Nanobody variants against a Campylobacter MmcQ/YjbR family protein

Target sequence: MEAEALIQEIWRRYRAKPEYLWKSAPGFCVFRHEKNKKWFAVLMKGVSVKTLGVEPGAFMSEKTLDILNLKIEPNLGEILRDGKSIIEAYHMNKKHWISVILGVCDEATTYDLIEESYKLTKK

Starting nanobody (VHH) sequence: QLQLVESGGGLVQAGGSMRLSCAASGTISGLPFGWHRQAPGKQRELVAKIIGDTPSYDDSVKGRFTISRDNTKNTVYLQMNSLKVEDTAVYYCAAVDPSKKSGLYWGQGTQVTVSS

Backbone model:
Amino acid sequence: MEAEALIQEIWRRYRAKPEYLWKSAPGFCVFRHEKNKKWFAVLMKGVSVKTLGVEPGAFMSEKTLDILNLKIEPNLGEILRDGKSIIEAYHMNKKHWISVILGVCDEATTYDLIEESYKLTKK
Amino acid sequence: QLQLVESGGGLVQAGGSMRLSCAASGTISGLPFGWHRQAPGKQRELVAKIIGDTPSYDDSVKGRFTISRDNTKNTVYLQMNSLKVEDTAVYYCAAVDPSKKSGLYWGQGTQVTVSS
């Protein structure tokens, strides 16, 4: 899926707008709950394949990937990380977060994981 | 709601083999599964998982343990060979269903004791 379509769908479902918090990383944005201000998703566009350390293969012809960081229950995340479509979280706590590779992880699974992250962060 | 029941644990001599079963109350086709273990005084740890038909293993059990599934019997297995005293633990199976609230289901556990 395209990152822009994801941003529009998150607005449609959760009324959360992207917040661009880092001038040095203009393609990075967070989505947070209105009430408690907790982050439930972090979109990171254009992350180097080499930096992510993903499985060899189709990714070796790509220079960058778009990833979505989501909160996850630790045991669930441990089972789901396959090193291909769902990987260890980039820049965030690796026990409680995962990185979903956009365009590789199937769309339905991606949205189900966003919903789970939203619920986990909605105290 | 999916229920999981482990069986097949018990006492085995070091170097021996044992097969654990995880019977599910419903269809398991398409669900990721994991086998975890918890030794006395230690944290529960993932030792094997299967996503689709692709297994993966913790380094401590690679080459000795094999996870498999039989979708027609709604059962996941853990074949444990060349058992070591360090493999002594309660073994739990876990299933992931992302379409459900929580999405994580555990069995009650089965004790495996490896004697020297």
């Amino acid at each position: 899926m395209e990152a822009e379509a994801l941003i529009q769908e998150i607005w449609r479902r959760y009324r959360a707008k992207p917040e661009y918090l880092w001038k040095s990383a203009p393609g990075f944005c967070v989505f947070r709950h209105e009430k408690n201000k907790k982050w439930f998703a972090v979109l990171m566009k254009g992350v180097s394949v080499k930096t992510l350390g993903v499985e060899p293969g189709a990714f070796m012809s790509e220079k960058t990937l778009d990833i979505l960081n989501l909160k996850i229950e630790p045991n669930l995340g441990e089972i789901l990380r396959d090193g291909k479509s769902i990987i260890e979280a980039y820049h965030m706590n690796k026990k409680h977060w995962i990185s979903v590779i956009l365009g590789v992880c199937d769309e339905a699974t991606t949205y189900d994981l966003i919903e789970e992250s939203y619920k986990l962060t909605k105290k | 709601q999916l229920q999981l029941v482990e069986s097949g644990g018990g006492l085995v001599q070091a170097g021996g083999s044992m097969r654990l079963s995880c019977a599910a109350s419903g269809t398991i086709s398409g669900l990721p599964f994991g086998w975890h273990r918890q030794a006395p005084g230690k944290q529960r740890e993932l030792v094997a998982k299967i996503i689709g038909d692709t297994p993966s293993y913790d380094d401590s059990v690679k080459g000795r343990f094999t996870i498999s599934r039989d979708n027609t019997k709604n059962t996941v297995y853990l074949q444990m060979n060349s058992l070591k005293v360090e493999d002594t633990a309660v073994y739990y199976c876990a299933a992931v269903d992302p379409s459900k609230k929580s999405g994580l289901y555990w069995g009650q556990g089965t004790q495996v004791t490896v004697s020297s």

The target is an MmcQ/YjbR family DNA-binding protein, or possibly one domain of it, from an unclassified Campylobacter. The site centres on a helix carrying N75, L76, E78, I79 and L80, followed by a loop with R81 and D82. Helical residues T109, D112 and L113 lie alongside.

At the start, binder framework residues H36, L46 and W106 rest on target I79, E78 and N75, respectively. In CDR2, K49 hydrogen-bonds to the target backbone and I51 meets target D82. In CDR3, V96 covers target L76, I79 and L80, while L104 lies against target N75.

All structures and changes in binding here are computed predictions, not laboratory measurements. Each step makes substitutions in the template, the best binder so far. Numbering runs sequentially along each chain and follows no antibody scheme.

1. K to R at position 49, in CDR2. The lysine hydrogen-bonds to the backbone of target E78 and R81 and leans on I79. The variant shows reduced predicted binding. It cannot be placed reliably on the target, so its contacts are unknown. Arginine keeps the positive charge, which suggests that the size or shape of the charged tip matters.

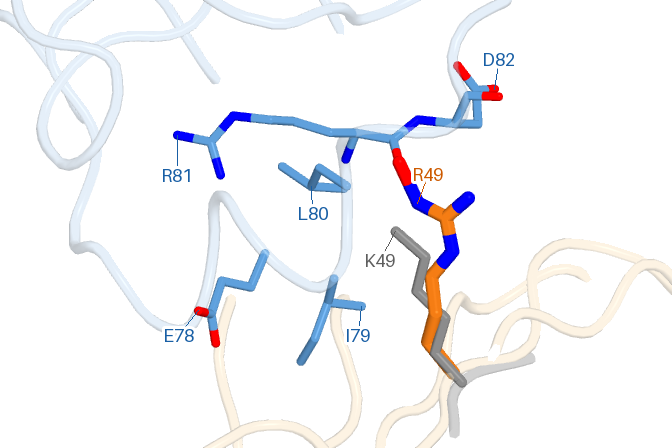
K to R at position 49, with the old side chain gray, the new one orange and target E78, I79, L80, R81 and D82 blue. Dashes in these pictures mark polar contacts in a single prediction; only those that persist from model to model count as bonds in the text.

2. F to Y at position 33, in CDR1. The phenylalanine only grazes target I79. Against the template, the substitution likely ties on predicted binding, and F33 stays. Tyrosine makes the same marginal contact, so its hydroxyl apparently finds no partner on the target.

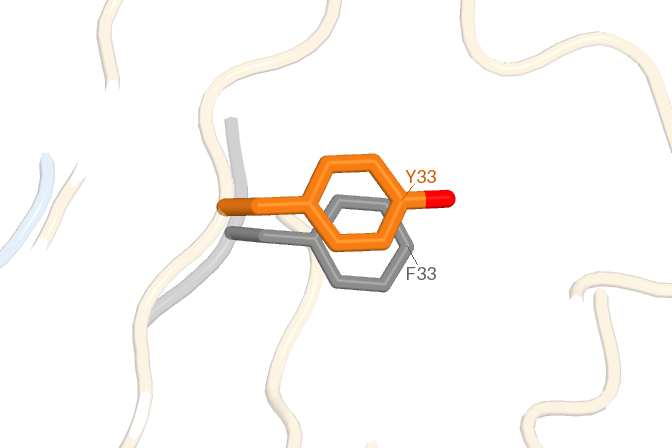
F to Y at position 33, with no target residue near enough to draw.

3. G to M at position 103, in CDR3. The glycine scarcely reaches target L76. The prediction: a far better binder, which becomes the template. M103 lies against target L76, D112, L113 and E116. Its flexible, nonpolar side chain may help by covering the two leucines, and simply replacing glycine may also steady the loop.

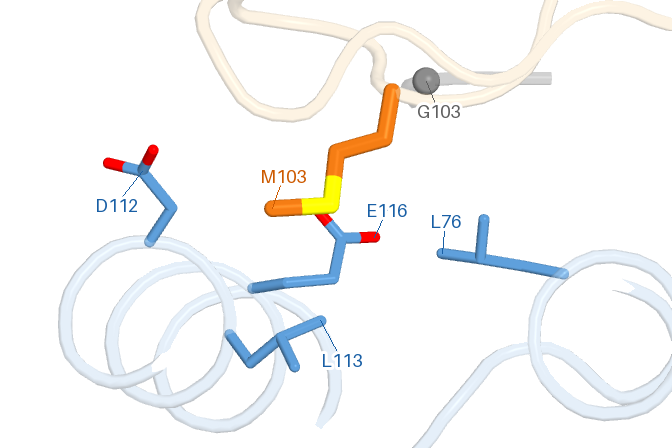
G to M at position 103, with target L76, D112, L113 and E116.

4. L to F at position 104, in CDR3. The leucine rests on target N75 and L76. The variant shows greatly reduced predicted binding and is set aside. F104 keeps both contacts and adds target I79, so the contacts do not explain the drop. A rigid ring may fit this helix surface less comfortably than leucine.

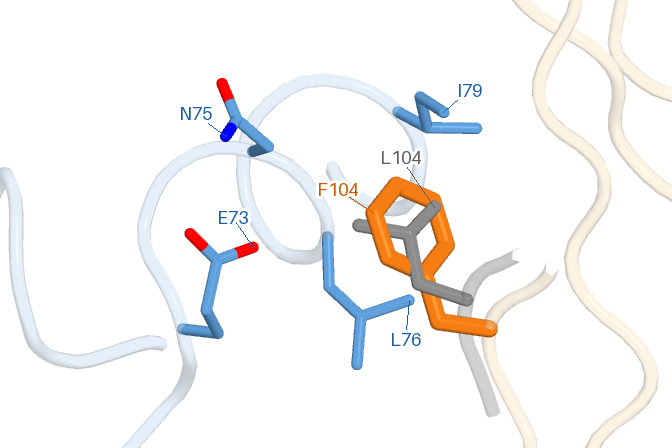
L to F at position 104, with target E73, N75, L76 and I79.

5. K to N at position 49. In this template the lysine bonds to the backbone of target E78, I79 and R81 and lies against I79. The substitution likely loses on predicted binding. N49 retains only the bond and packing to I79. Binder P32 and I51 gain contact with target L80, while binder M103 leaves target D112. A short, neutral amide probably cannot reach the several backbone oxygens that lysine serves.

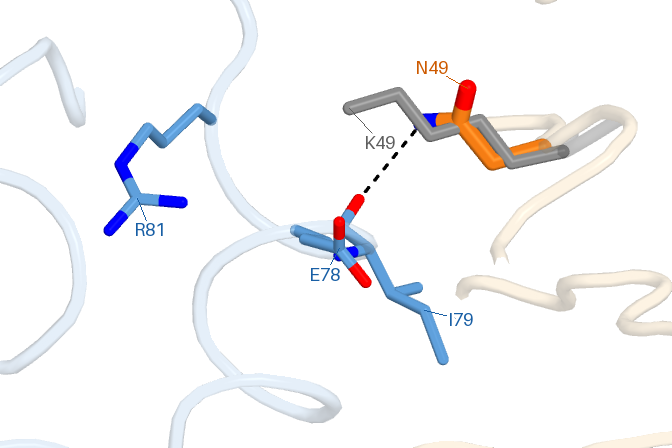
K to N at position 49, with target E78, I79 and R81.

6. K to F at position 49 and L to E at position 104. The lysine bonds to the backbone of target E78, I79 and R81, and the leucine contacts target N75 and L76. The prediction for the pair: a far worse binder. No dependable bound arrangement emerges. A phenyl ring cannot donate hydrogen bonds, and glutamate brings charge to a partly nonpolar surface, so either could be responsible.

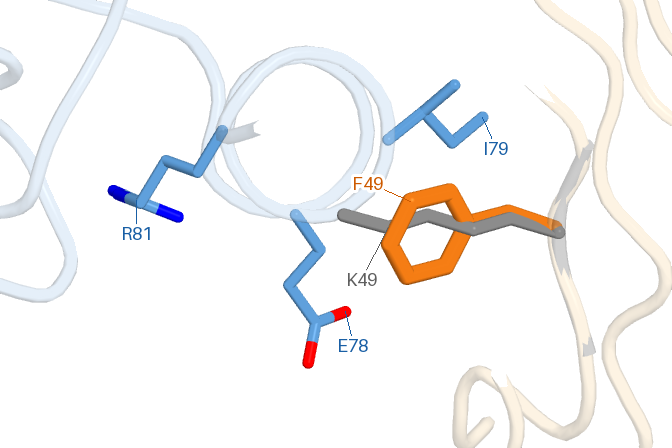
K to F at position 49, with the variant overlaid on the template's pose beside target E78, I79 and R81.

7. K to R at position 101, in CDR3. The lysine just brushes target E116 and K119. The variant shows essentially unchanged predicted binding, and the template keeps K101. Arginine is equally peripheral, which probably makes the two positive side chains interchangeable here.

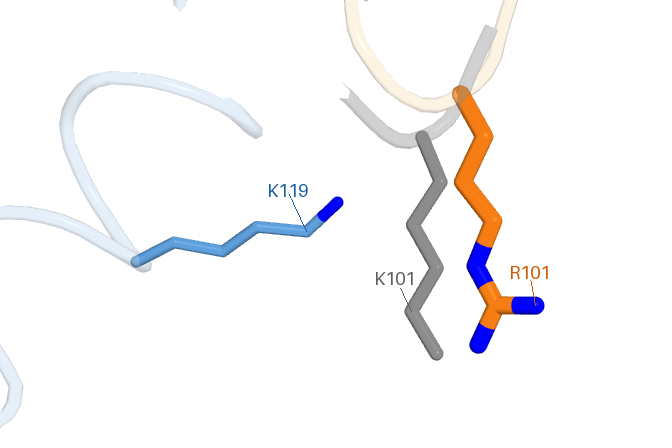
K to R at position 101, with target K119.

8. A to D at position 94 and S to R at position 99, both in CDR3. The old residues make only faint contact with target I79 and D112, respectively. Against the template, the pair likely loses heavily on predicted binding. The modelled complex is too uncertain to read. A carboxylate confined beside nonpolar I79 is a plausible cause, but the two effects are not separated.

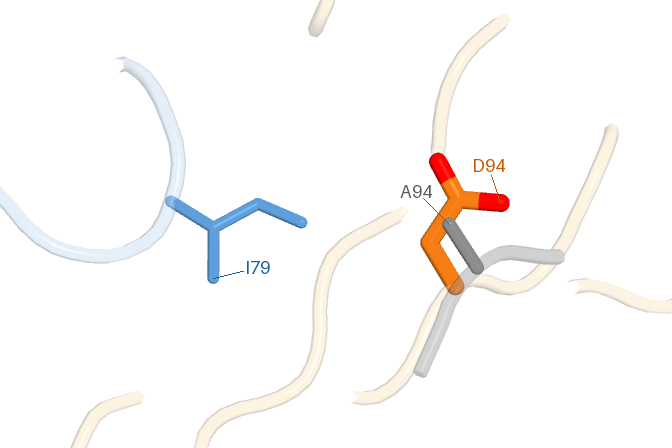
A to D at position 94, with target I79.

9. A to K at position 94. The alanine sits at the edge of contact with target I79. The prediction: a far worse binder. Again there is no trustworthy placement on the target. The position may have too little room for a long side chain, and burying a charge could add to the cost.

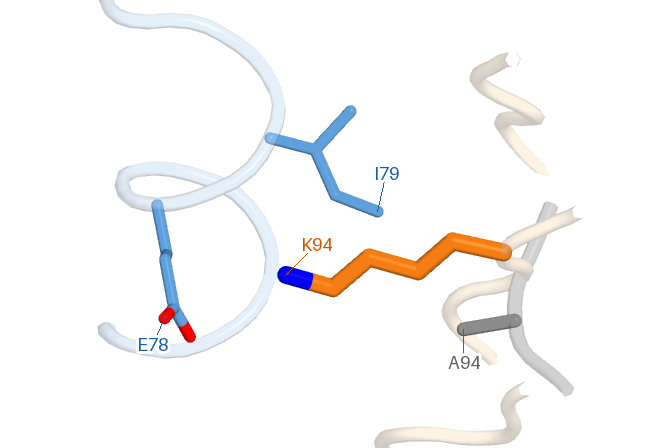
A to K at position 94, with target E78 and I79.

10. K to Y at position 49. The lysine lies along target I79 and bonds to the backbone there and at E78 and R81. The variant shows sharply reduced predicted binding, with no well-defined complex. Exposed carbonyls at the end of a helix suit an ammonium group, and a bulky ring with one hydroxyl is probably a poor stand-in.

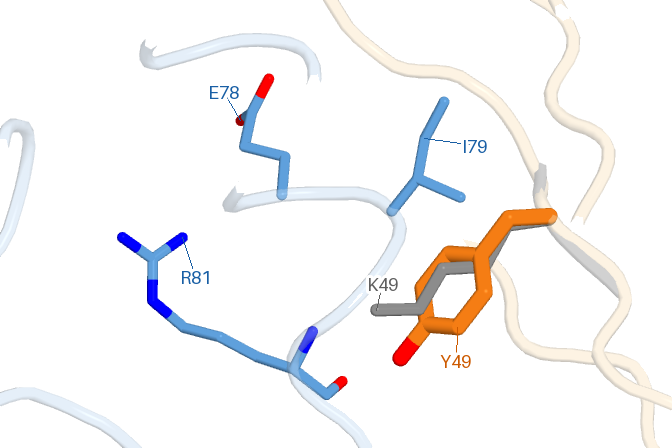
K to Y at position 49, with the variant overlaid on the template's pose beside target E78, I79 and R81.

11. F to V at position 33 and M to A at position 103. The phenylalanine grazes target I79, while the methionine covers target L76, D112, L113 and E116. The pair likely wins on predicted binding and becomes the template. V33 remains marginal, and A103 has no consistent partner. Binder K101 now meets target T109 and forms a backbone hydrogen bond with D112, while binder K100 nears the like charge of target K119. Binder K49 loses its bond to target I79, and binder V96 loosens from target L76 and I79. The smaller residues may let CDR3 resettle, but these mixed changes do not clearly explain the gain, and neither substitution can be credited alone.

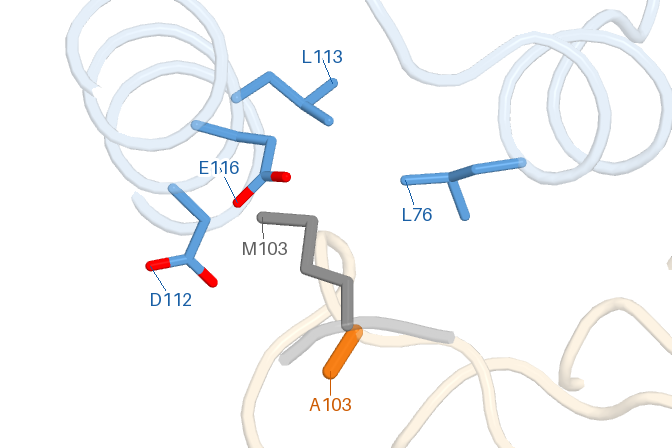
M to A at position 103, with target L76, D112, L113 and E116.

12. S to L at position 102 and L to F at position 104, both in CDR3. The serine contacts target D112 and E116, and the leucine contacts target N75, L76 and I79. The prediction: no real change in binding, so the template stands. L102 meets target D112 and L113, and F104 keeps its predecessor's partners. Binder V96 regains target L76 and I79, while binder K101 gives up its bond to target D112. Given step 4, a benefit at 102 may be offsetting a cost at 104.

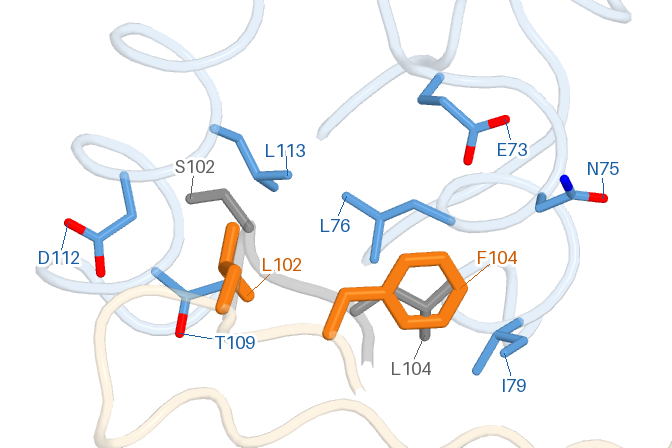
S to L at position 102 and L to F at position 104, with target residues including N75, L76, I79, D112 and L113.

13. I to K at position 51, in CDR2, and V to F at position 96, in CDR3. The isoleucine rests on target D82, and the valine now only skims target L76, I79 and L80. The variant shows greatly reduced predicted binding. Yet K51 forms a salt bridge with target D82 and bonds to the L80 backbone, and F96 contacts target L76, L80 and L113. Binder K101 loses its hold on target T109 and D112. The contacts leave so large a drop unexplained, though crowding by the ring or partial burial of the lysine could contribute.

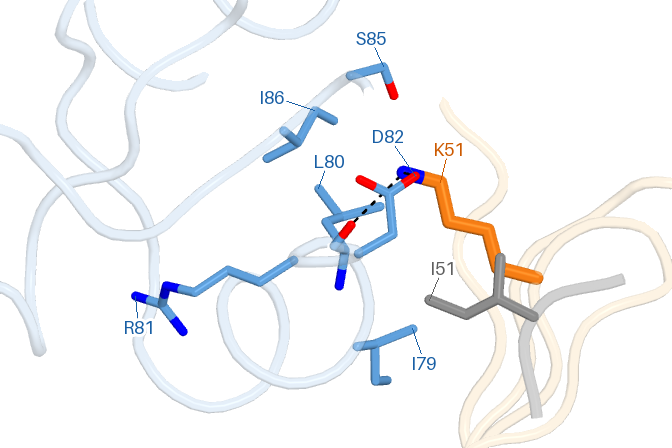
I to K at position 51, with target I79, L80, R81, D82, S85 and I86.

14. K to F at position 100, in CDR3. The lysine lies against target D112 and near the positive charge of target K119. Against the template, the substitution likely loses on predicted binding. F100 still touches D112, and binder S102 gains a bond to that residue's backbone and contact with target L113. Lysine's attraction to acidic D112 may outweigh any repulsion from K119, and a nonpolar ring may be ill suited to these charged surroundings.

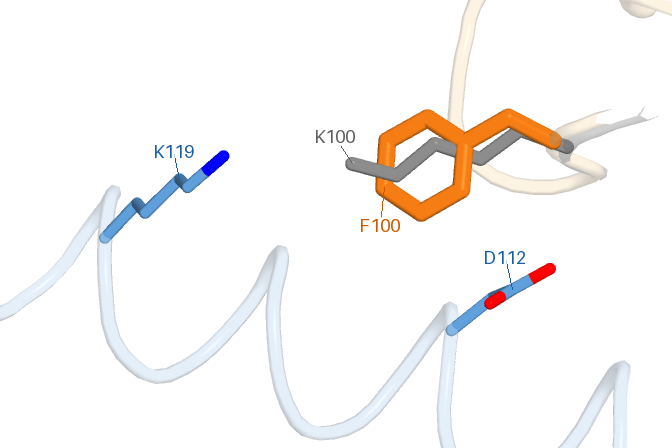
K to F at position 100, with target D112 and K119.

15. A to I at position 94. The alanine makes only glancing contact with target I79. The prediction: a far worse binder, with no reliable placement. Since uncharged isoleucine fares as poorly as the charged replacements, lack of space is the simplest shared explanation.

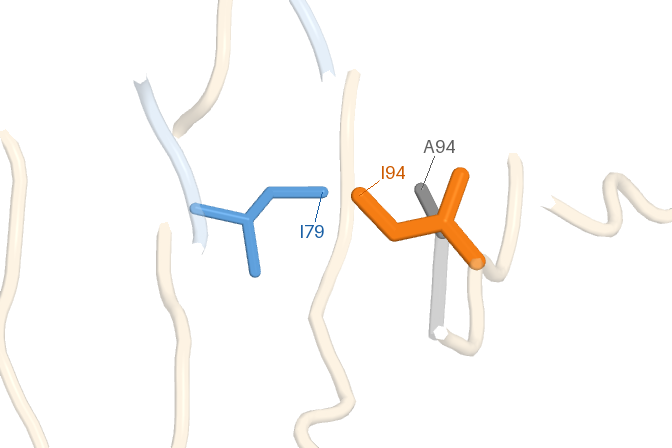
A to I at position 94, with target I79.

16. G to S at position 34, in CDR1, and I to T at position 51. The glycine hardly reaches target I79, and the isoleucine sits on target D82. The variant shows reduced predicted binding. S34 now presses on target I79 while binder H36 loses that contact, T51 has no lasting partner, and binder K101 loses its bond to target D112. Serine may displace a useful contact, or threonine may be too short, and the pair leaves both possibilities open.

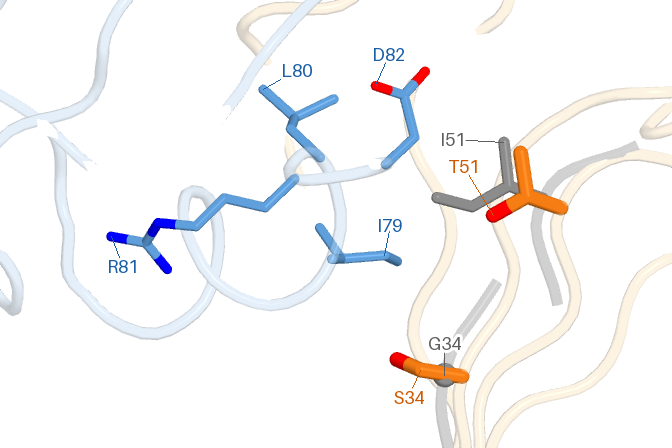
G to S at position 34 and I to T at position 51, with target I79, L80, R81 and D82.

17. S to L at position 102, on its own. The serine touches target D112 and E116. The substitution likely wins on predicted binding and is carried into the template. L102 lies against target T109, D112 and L113, and binder V96 returns to target L76 and I79. Binder K101 trades its target T109 contact and D112 bond for packing against D112, and binder K100 is no longer close to target K119. Leucine probably helps by burying nonpolar surface around L113. The result also supports a cost from F104 in step 12.

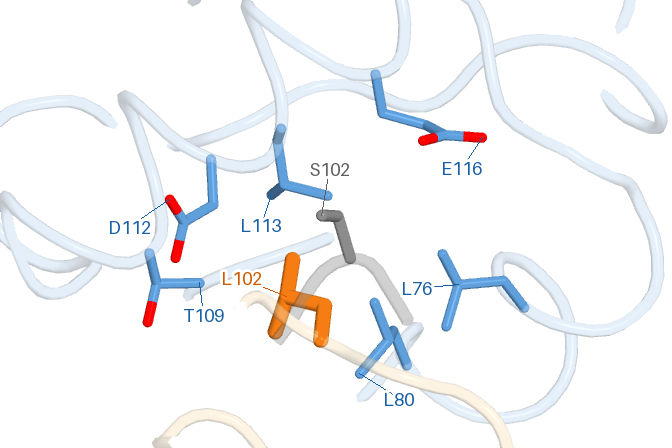
S to L at position 102, with target L76, L80, T109, D112, L113 and E116.

18. K to L at position 49 and K to H at position 101. K49 bonds to the backbone of target E78 and R81 and leans on I79, while K101 rests on target D112. The prediction: a worse binder. L49 keeps the packing but makes neither bond, and H101 adds a hydrogen bond to target D112. The lost backbone bonds are the likelier cause, in line with other variants at 49, although this pair does not isolate them.

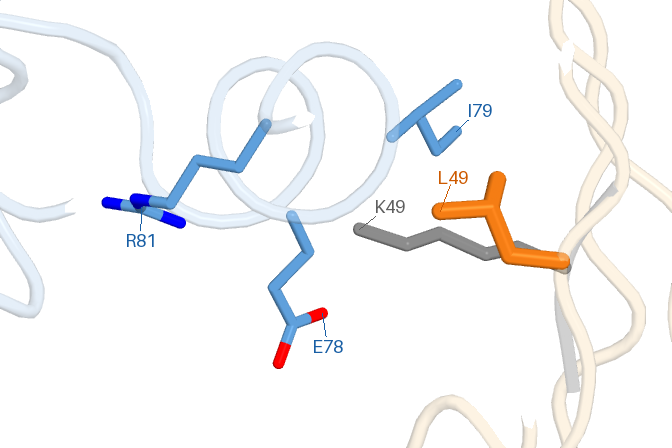
K to L at position 49, with target E78, I79 and R81.

19. P to Y at position 32, in CDR1, and L to Y at position 102. The proline contacts target L80, and the leucine contacts target T109, D112 and L113. The variant shows greatly reduced predicted binding. Both tyrosines keep those partners, with Y32 adding target I79 and Y102 adding target L80 and a hydrogen bond to T109. Binder K49 regains its bond to target I79, but binder I51 leaves target D82. The contacts alone do not account for the loss. Two large rings may crowd L80, or removing proline may loosen CDR1.

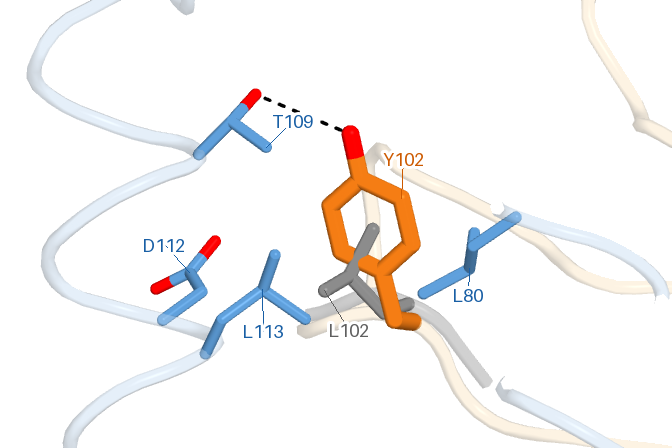
L to Y at position 102, with target L80, T109, D112 and L113.

The best design overall comes from step 17. Relative to the start, it carries F to V at position 33, S to L at position 102 and G to A at position 103. It is predicted to bind far better than the start, and its interface is modelled with confidence.

Final sequence: QLQLVESGGGLVQAGGSMRLSCAASGTISGLPVGWHRQAPGKQRELVAKIIGDTPSYDDSVKGRFTISRDNTKNTVYLQMNSLKVEDTAVYYCAAVDPSKKLALYWGQGTQVTVSS

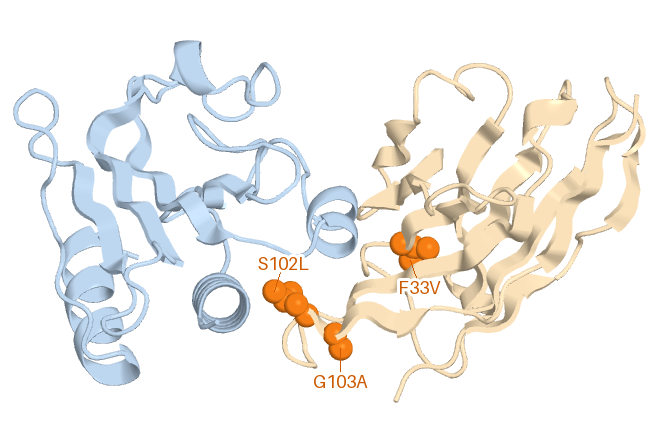
The whole final complex, with the target pale blue, the binder pale orange and side chains that differ from the start as orange spheres.

The predictions favor a binder that covers target L76, I79, L80 and L113 with moderately sized, mostly nonpolar side chains. Binder P32, H36, V96 and L102 do this, with L102 also reaching target T109 and D112. Lysine is preferred at binder position 49, where it bonds to the backbone of target E78 and R81. Around this core, binder L104 and W106 meet target N75, binder L46 meets target E78, and binder I51 meets target D82. Near target D112, lysine is favored over phenylalanine at binder position 100, while position 101 accepts arginine in an earlier template. Methionine beats glycine at 103, but its bulk is dispensable when alanine there is paired with V33.

The predictions argue against replacing binder K49, enlarging A94 or putting phenylalanine at 104. Aromatic residues at 32, 96 and 102 and polar residues at 51 are also suspect, although they appear only in paired substitutions. On this target, extra contacts from larger side chains are no assurance of better predicted binding.